Engineer: A tyrosine on a helix, just beyond a loop carrying neighbouring cysteines, marks this site on QuuD, the prophage antitermination protein Q homolog from Escherichia coli. The binder is an antibody Fv.

The target sequence is: MRDIQMVLERWGAWAANNHEDVTWSSIAAGFKGLITSKVKSRPQCCDDDAMIICGCMARLKKNNSDLHDLLVDYYVVGMTFMSLAGKHCCSDGYIGKRLQKAEGIIEGMLMALDIRLEMDIVVNNSN

The starting design is: VH: QITLKESGPTLVKPTQTLTLTCTVSGFSLTSNNVHWIRQPPGKALEWLGVIYSNGGTHYNAAFMSRLTITKDNSKNQVVLTMNNMDPVDTATYYCARTTKTSSDFDYWGQGTLVTVSS VL: DIQMTQSPSSLSASVGDRVTITCKASQDIEDMLAWYQQKPGKAPKLLIYDASNRATGVPDRFSGSGYGTDFTFTISSLQPEDIATYFCQQTRFITPTFGQGTKLEIK

Folding the sequences together gives this model.
């Protein structure tokens, strides 16, 4: 079973380092110097995996732009639950609930298309 | 065992500052949020504010000019300070917990009645 | 702020009766509604979260339902120990707000 949070963390790091090739909201530009540097240092996924996830993100944006923007703010910009709660004037529990919904939609897209990612193979003692 | 307990003075004179301490056990203040909520006698609960696991705060706009919440993670203490007390502030004061992933108050202290009178 | 309006304000019922309390939010709160029980002189106790989920250790006779603005709390078979005030709380917005409460008595 896939760890969708790890997938999106690695995709987020890739996107933060390659965001000039992808259209983002103006909010991401506002946090470039501080938050982007923190996310940029995380392990990245490979380009092939990133393009798959970007395709899923594009579908999410078309169908629910608020959840798309939430994933970008959290995984690419690196906003905290407290910052997101303040931005949206909602509880941090509500942010967590919406984030889990957005993550589940991306995972569902990957499962429905039977997609396997390079980053799905985490080599500890299993193959 | 998760517990919260409010302590502090039970009688305060008008215009004085109220200081209450919530002492917690069974969970970490670095991974949970602590809220202050009060209940005037015979009336509905009123939320006062929260201190988040990371130390940030948010206050009810009705009280924010005279309200401060601080904490000491190592002492397991959350402190409410409320300036310029008035007899209408007479209430039972509770501290209560939420986790990072919930907005429900799953554990409450027993509460402490604070009376504001001359 | 989001207003939470409960009905009725007080209620008297017999042991074994089905009891229903309603809560209305002034704005859409989705399913982010909690129900609490408060016995005299005691702190509130969480019974229901996210409109319909029972908290750990809460008996099956307690249930909740609703979505959006209209919510219902039900005790399927009233027991003597259920004498308390019950109130709702919205959990969607950054400032939590509470219903005024429903005092439940056994006749």
């Amino acid at each position: 079973m896939r760890d969708i949070q790890m997938v999106l963390e690695r995709w987020g790091a890739w996107a933060a380092n390659n965001h000039e090739d992808v259209t983002w909201s103006s909010i991401a530009a506002g946090f470039k110097g501080l938050i982007t540097s923190k996310v940029k240092s995380r392990p990245q996924c490979c380009d092939d995996d990133a393009m798959i996830i970007c395709g899923c993100m594009a579908r999410l944006k078309k169908n629910n732009s608020d959840l798309h923007d939430l994933l970008v703010d959290y995984y690419v910009v690196g906003m905290t639950f407290m910052s997101l709660a303040g931005k949206h004037c909602c509880s941090d529990g509500y942010i967590g609930k919406r984030l889990q919904k957005a993550e589940g939609i991306i995972e569902g897209m990957l499962m429905a298309l039977d997609i396997r990612l390079e980053m799905d193979i985490v080599v500890n003692n299993s193959n | 065992q998760i517990t919260l307990k409010e302590s502090g003075p039970t009688l305060v004179k008008p215009t004085q500052t109220l200081t209450l301490t919530c002492t917690v056990s069974g969970f970490s203040l670095t991974s949970n949020n602590v809220h202050w909520i009060r209940q005037p006698p015979g009336k509905a609960l009123e939320w006062l504010g929260v201190i988040y696991s990371n130390g940030g705060t948010h206050y009810n706009a009705a009280f924010m000019s005279r309200l401060t919440i601080t904490k000491d993670n190592s002492k397991n203490q959350v402190v409410l300070t409320m300036n310029n007390m008035d007899p209408v502030d007479t209430a039972t004061y509770y501290c209560a917990r939420t986790t990072k992933t919930s907005s429900d108050f799953d554990y409450w202290g027993q509460g402490t009645l604070v009376t504001v009178s001359s | 702020d989001i207003q939470m309006t409960q009905s009725p304000s007080s209620l008297s019922a017999s042991v074994g009766d089905r009891v229903t309390i309603t809560c209305k939010a002034s704005q859409d709160i989705e399913d982010m509604l909690a129900w609490y029980q408060q016995k005299p002189g005691k702190a509130p106790k969480l019974l229901i979260y996210d409109a319909s989920n029972r908290a750990t250790g809460v008996p099956d006779r307690f249930s909740g339902s609703g979505y959006g603005t209209d919510f219902t709390f039900t005790i399927s078979s009233l027991q003597p120990e259920d004498i308390a005030t019950y109130f709702c709380q919205q959990t969607r917005f950054i400032t939590p707000t509470f219903g005024q409460g429903t005092k439940l008595e056994i006749k």

How do they meet?

Analyst: All structures and binding effects here are computed, not measured. H: and L: mark the binder's heavy and light chains, each numbered sequentially, and unprefixed residues belong to the target.

That tyrosine, Tyr94, lies against L:Glu30, L:Met32 and L:Arg92, while nearby Lys97 pairs with L:Asp31. L:Ile94 covers Cys89 and Cys90. Ser91 hydrogen-bonds to the CDR-L3 backbone and H:Ser103, and Asp92 to H:Asn33. H:Tyr52 and H:Asn54 rest on Met82.

Engineer: Is L:Arg92→Tyr + L:Ile94→Arg + L:Pro96→Trp harmful or helpful to the complex?

Analyst: Harmful, by prediction, so the starting design remains the incumbent. The variant has no reliable pose. Putting a charge where isoleucine covers the cysteines may be costly, but the other CDR-L3 mutations could also disturb the loop's hold on Ser91 and Tyr94.

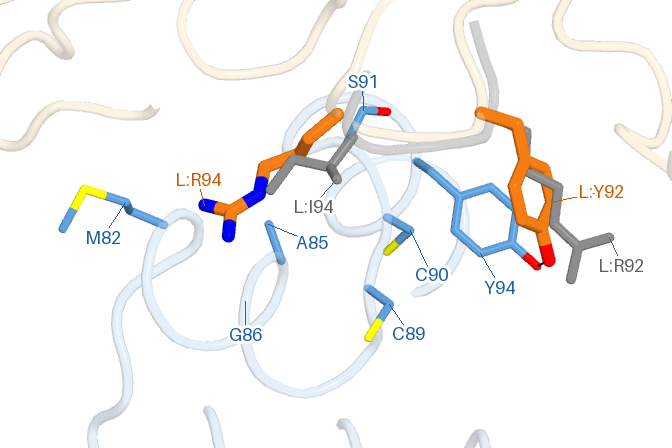
L:Ile94→Arg and L:Arg92→Tyr, with old side chains gray, new ones orange, and target residues including Cys89, Cys90 and Tyr94 blue. Throughout, dashed lines are the polar contacts of just the one model drawn; the text counts only contacts that most of the models share.

Engineer: In which direction does H:Thr30→Ser + L:Met32→Leu push binding?

Analyst: Downward, in the model, and both are dropped. H:Thr30 has no steady target contact, whereas L:Met32 lies against Tyr94 and Lys97. Branched leucine may fit there less well, though the new geometry is too uncertain to tell.

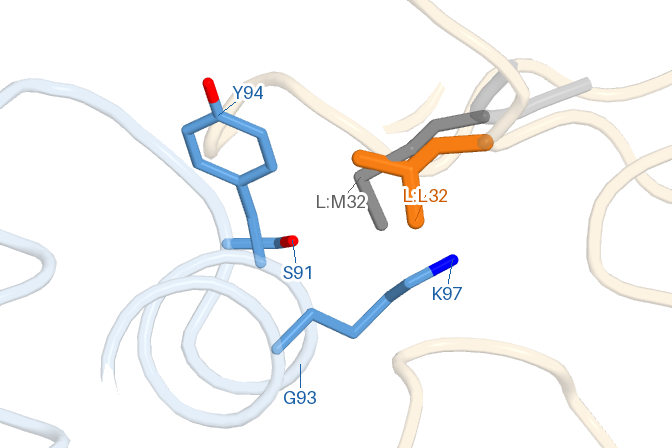
L:Met32→Leu beside Ser91, Gly93, Tyr94 and Lys97.

Engineer: Does H:His58→Phe compromise binding relative to the incumbent?

Analyst: Yes, predicted binding weakens, so histidine stays. This CDR-H2 residue makes no consistent contact in the incumbent, and the variant cannot be placed with confidence, so contacts don't explain the loss.

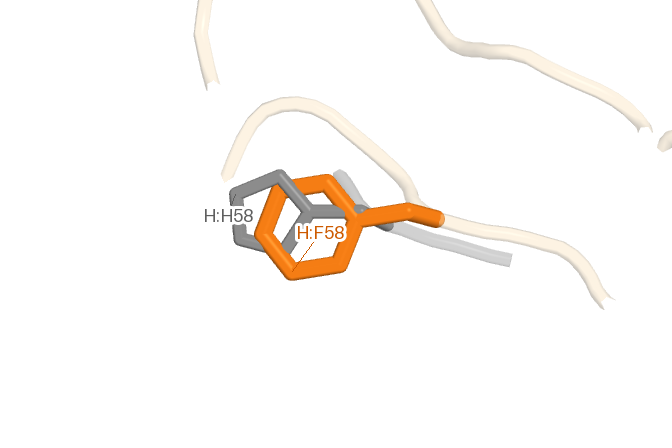
H:His58→Phe, with no target residue close enough to be drawn.

Engineer: Does H:Asn33→Lys + L:Met32→Val + L:Thr91→Ser improve complementarity at the interface?

Analyst: Yes, modelled binding improves, and this becomes the incumbent. In CDR-H1, lysine replaces a hydrogen bond to Asp92 with a salt bridge and also lies against that residue. L:Val32 keeps Tyr94 but loses Lys97, and L:Ser91 preserves the backbone hydrogen bond to the target's Ser91. The new charge pair is a plausible cause, though the mutations arrive together.

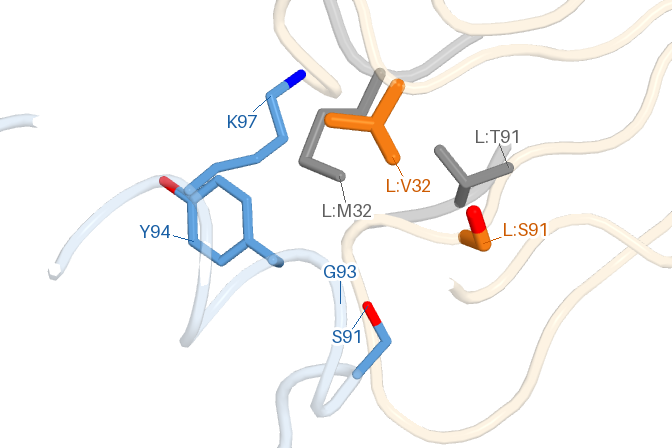
L:Met32→Val and L:Thr91→Ser near the target's Ser91, Gly93, Tyr94 and Lys97.

Engineer: Is L:Asp50→Trp harmful or helpful?

Analyst: Neither; it is predicted to be roughly neutral, and the incumbent stands. This CDR-L2 position trades a salt bridge with Lys97 for packing against it, while H:Ser103 loses its hydrogen bond to Ser91. The gains and losses may simply cancel.

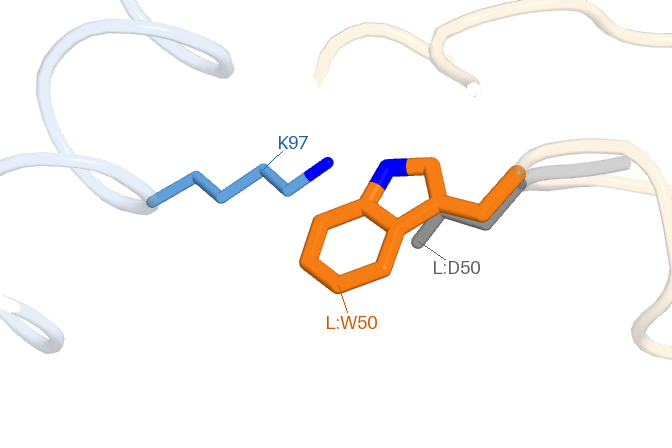
L:Asp50→Trp beside Lys97.

Engineer: Which way does H:Gly56→Leu + H:Thr57→Ala + L:Arg92→Leu push binding?

Analyst: Sharply downward in the prediction, so none is kept. In the incumbent, both heavy-chain residues only graze Met82, while L:Arg92 rests on Tyr94 and bonds to Ser91 backbone to backbone. No dependable pose emerges for the variant. Replacing a flexible glycine could strain CDR-H2, but the blame can't be assigned.

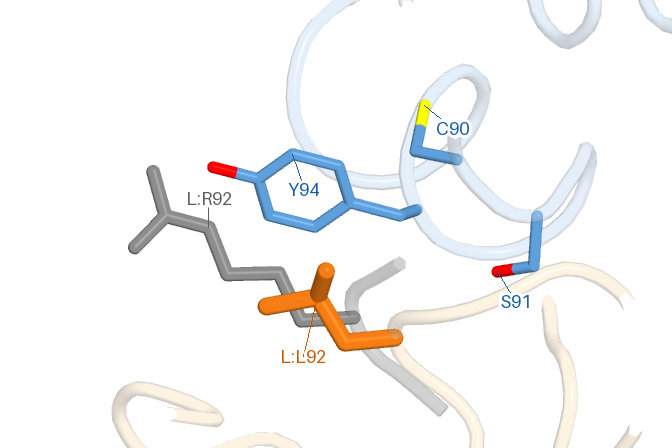
L:Arg92→Leu with Cys90, Ser91 and Tyr94.

Engineer: Does L:Asp50→Met compromise binding?

Analyst: No, it's a predicted improvement and the new incumbent. Methionine gives up the salt bridge and leans on Lys97, which now pairs with L:Glu30. Lysine has a hydrocarbon stem as well as a charged tip, and this arrangement may satisfy both. Tryptophan also contacts Lys97 but brings no replacement salt bridge, which could explain why it only ties.

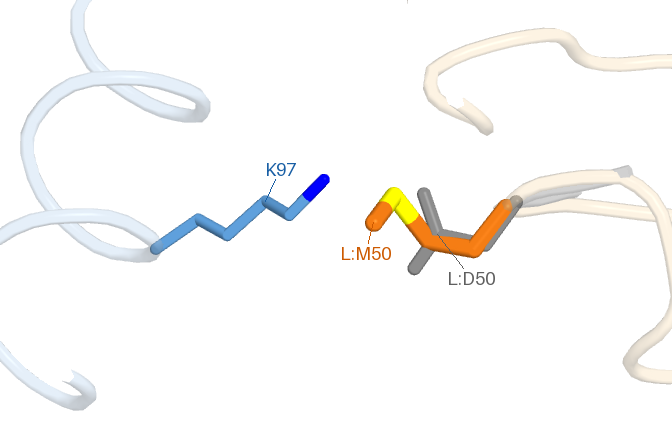
L:Asp50→Met beside Lys97.

Engineer: Does H:Ser53→Tyr + L:Val32→Met improve the fit?

Analyst: Yes, computed binding improves slightly, and both carry forward. H:Tyr53 just brushes Phe81, where serine has no steady contact. The restored L:Met32 sits against Tyr94 as valine does, and H:Asn54 loses its packing with Met82. These small shifts don't clearly account for the gain.

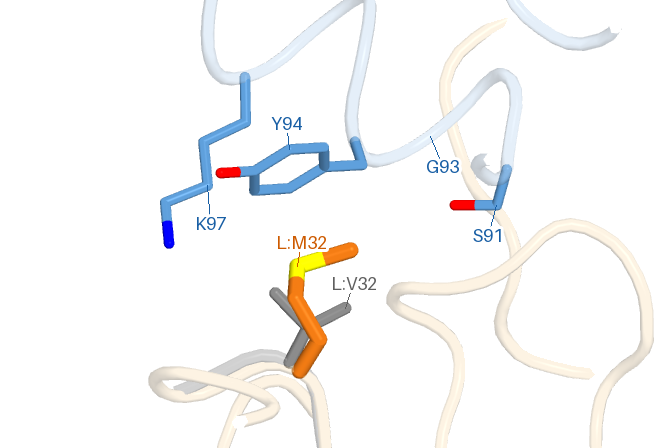
L:Val32→Met near Ser91, Gly93, Tyr94 and Lys97.

Engineer: Does H:Tyr52→Asn + L:Phe93→Tyr harm or help the complex?

Analyst: It is predicted to harm it greatly, so the incumbent holds. H:Tyr52 spans Met82 and Asp92, but asparagine reaches only Met82. Either ring at L:93 merely skims the cysteine loop. Elsewhere, H:Ser103 loses a hydrogen bond to Asp92 and L:Ile94 leaves the cysteines, although new packing appears at Phe81, Met82 and Lys97. The H:Tyr52 ring may help seat the whole interface.

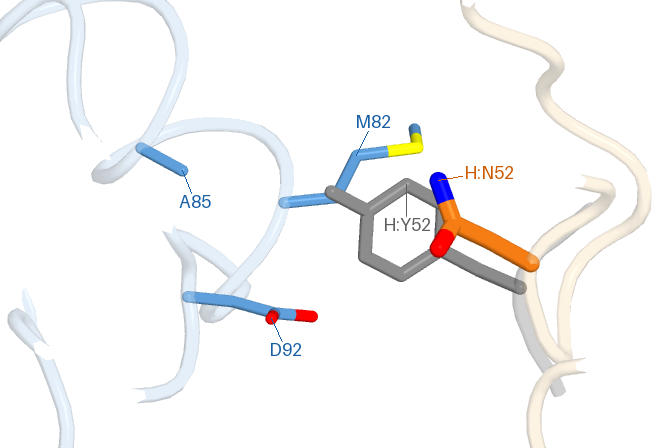
H:Tyr52→Asn with Met82, Ala85 and Asp92.

Engineer: In which direction does L:Arg92→Val move binding?

Analyst: Slightly downward, as modelled, so arginine stays. Valine keeps both the Tyr94 contact and the backbone bond to Ser91, which needs no particular side chain and may explain the small cost. Elsewhere, L:Ile94 gains contact with Ala85, and H:Ser103 loses its bond to Asp92.

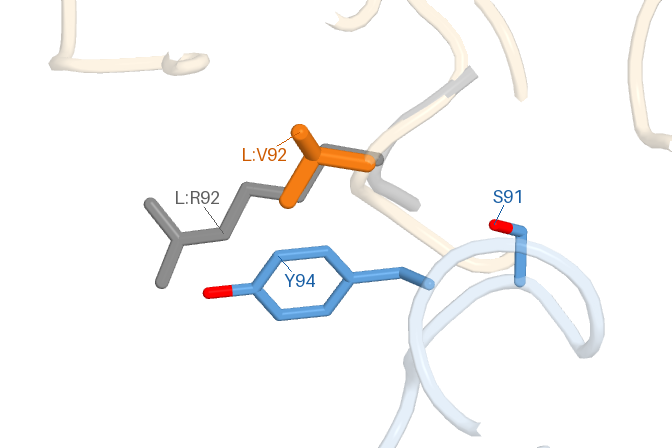
L:Arg92→Val beside Ser91 and Tyr94.

Engineer: Does H:Tyr52→Met + L:Met32→Phe compromise binding relative to the incumbent?

Analyst: Yes, severely in the prediction, and the pair is discarded. It removes the ring lying across Met82 and Asp92 and puts a rigid one where flexible methionine meets Tyr94. Either could spoil the fit, and there is no trustworthy pose to distinguish them.

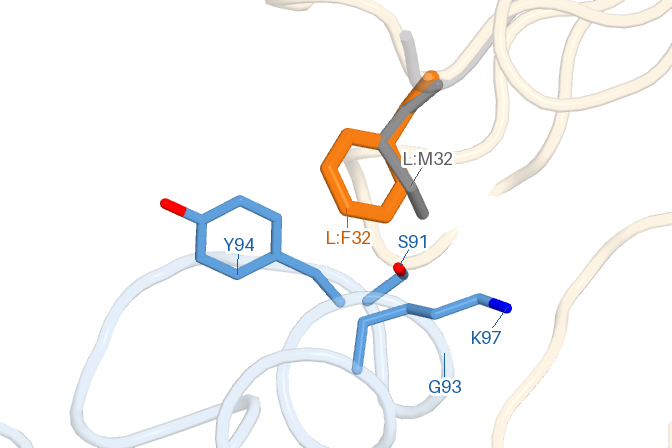
L:Met32→Phe near Ser91, Gly93, Tyr94 and Lys97.

Engineer: Does H:Lys33→Asn + L:Met50→Asp improve complementarity?

Analyst: No, expected binding becomes far worse, so neither reversion is kept. H:Asn33 offers Asp92 a hydrogen bond in place of lysine's salt bridge and packing. H:Tyr52 also loses Asp92, and H:Ser103 loses its bonds to Asp92 and Gly93. L:Asp50 regains a salt bridge with Lys97, which methionine by now touches only lightly, but that apparently cannot compensate.

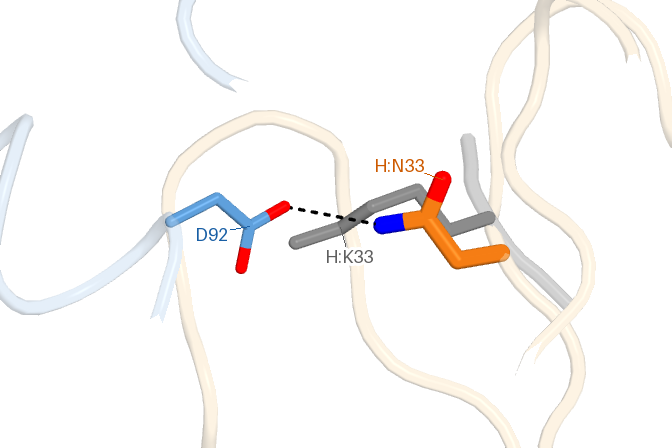
H:Lys33→Asn beside Asp92.

Engineer: Is H:Tyr52→Lys + L:Met32→Asp harmful or helpful?

Analyst: Very harmful, according to the model, and the incumbent is unchanged. Charges replace the side chains that nestle against Met82, Asp92 and Tyr94. Stripping water from charged groups is costly, perhaps even with Asp92 and Lys97 nearby as partners, but the variant's contacts remain unresolved.

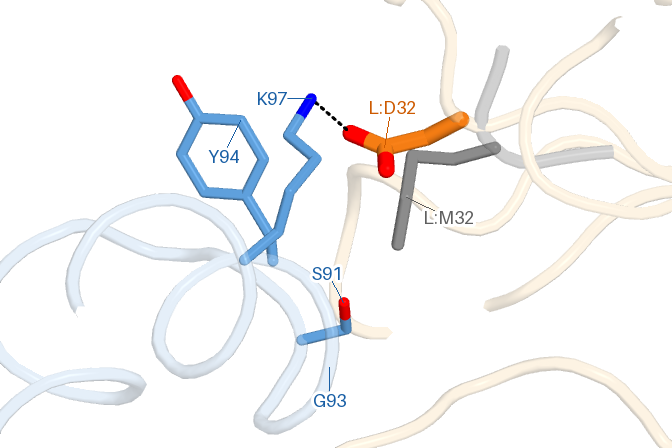
L:Met32→Asp with Ser91, Gly93, Tyr94 and Lys97.

Engineer: Where does L:Glu30→Leu push binding?

Analyst: Steeply downward, by prediction, so glutamate stays in CDR-L1. Leucine still lies against Tyr94 but can neither hydrogen-bond to it nor form the salt bridge with Lys97. The heavy chain's contacts shift too, gaining at Phe81 and Met82 and loosening at Asp92 and Gly93. As a lone mutation, it suggests that the carboxylate matters and that nonpolar contact is not enough here.

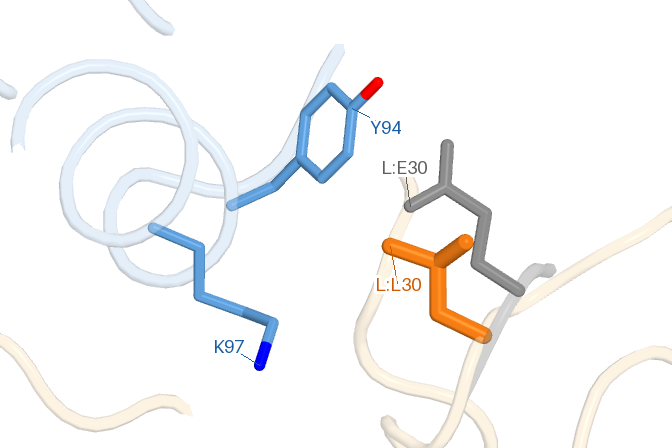
L:Glu30→Leu beside Tyr94 and Lys97.

Engineer: Does H:Asn54→Tyr + L:Met32→Glu + L:Ile94→Phe compromise binding?

Analyst: Yes, the computed loss is large, and all are dropped. H:Asn54 only grazes Met82, so the likelier culprits are a charge where methionine meets Tyr94, or a bulky ring where isoleucine covers the cysteines. Without a settled pose, that remains an inference.

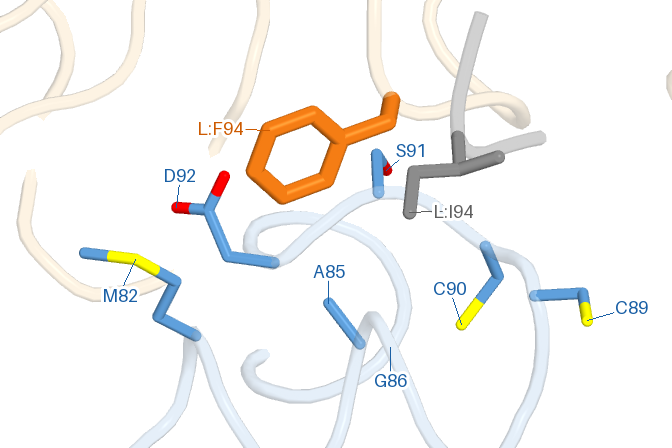
L:Ile94→Phe among target residues including Met82, Ala85, Cys89 and Cys90.

Engineer: Does H:His58→Thr + H:Ser103→His improve complementarity?

Analyst: No, predicted binding worsens, and the incumbent stays. In CDR-H3, serine hydrogen-bonds to Ser91, Asp92 and the Gly93 backbone, whereas histidine merely presses against Gly93, perhaps too large for that niche. H:His58 by now rests on Met82, which threonine hardly reaches. Packing at Asp92 and Cys89 is also lost, despite light-chain gains at Lys97 and Ser91. Either mutation could contribute.

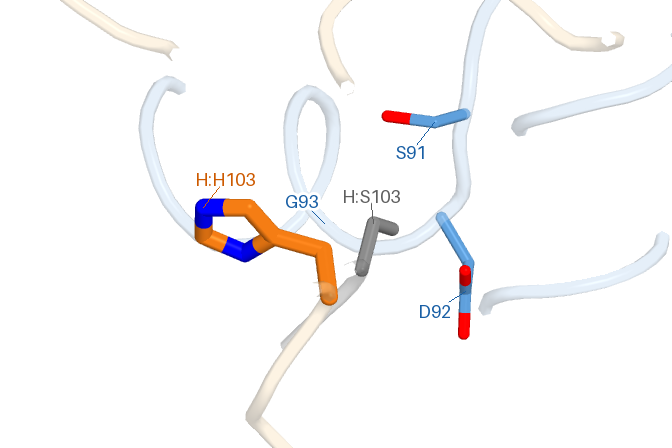
H:Ser103→His with Ser91, Asp92 and Gly93.

Engineer: Which design comes out best overall?

Analyst: The one carrying H:Asn33→Lys + H:Ser53→Tyr + L:Asp50→Met + L:Thr91→Ser. It is predicted to bind far better than the start, with moderate confidence in the modelled interface.

Its sequence is: VH: QITLKESGPTLVKPTQTLTLTCTVSGFSLTSNKVHWIRQPPGKALEWLGVIYYNGGTHYNAAFMSRLTITKDNSKNQVVLTMNNMDPVDTATYYCARTTKTSSDFDYWGQGTLVTVSS VL: DIQMTQSPSSLSASVGDRVTITCKASQDIEDMLAWYQQKPGKAPKLLIYMASNRATGVPDRFSGSGYGTDFTFTISSLQPEDIATYFCQQSRFITPTFGQGTKLEIK

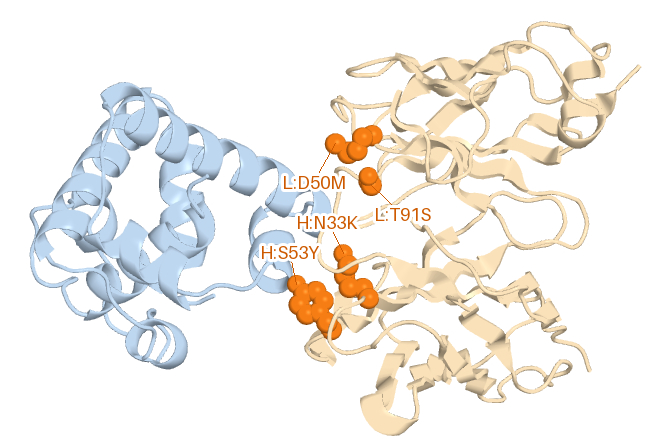
The whole final complex, with the target pale blue, the binder pale orange and side chains that differ from the start as orange spheres.

Engineer: What does this target want from a binder?

Analyst: The predictions favor an opposite charge for each charged residue of the site: H:Lys33 for Asp92, and L:Glu30 with L:Asp31 for Lys97. The evidence is most direct for L:Glu30, which also hydrogen-bonds to Tyr94. Another acid at L:50 does less well than flexible methionine, and tryptophan there brings no gain.

They also favor small, polar H:Ser103 against Ser91 through Gly93, with the backbones of L:Ser91 and L:Arg92 holding the target's Ser91. Around those bonds, H:Tyr52 and H:His58 cover Met82, L:Met32 meets Tyr94, and aliphatic L:Ile94 covers the cysteines.

The predictions argue against making L:30 nonpolar or putting phenylalanine at H:58. More tentatively, since these mutations come only in combinations, they disfavor removing the H:Tyr52 ring, enlarging H:Ser103, or placing charged or aromatic side chains at L:32 and L:94.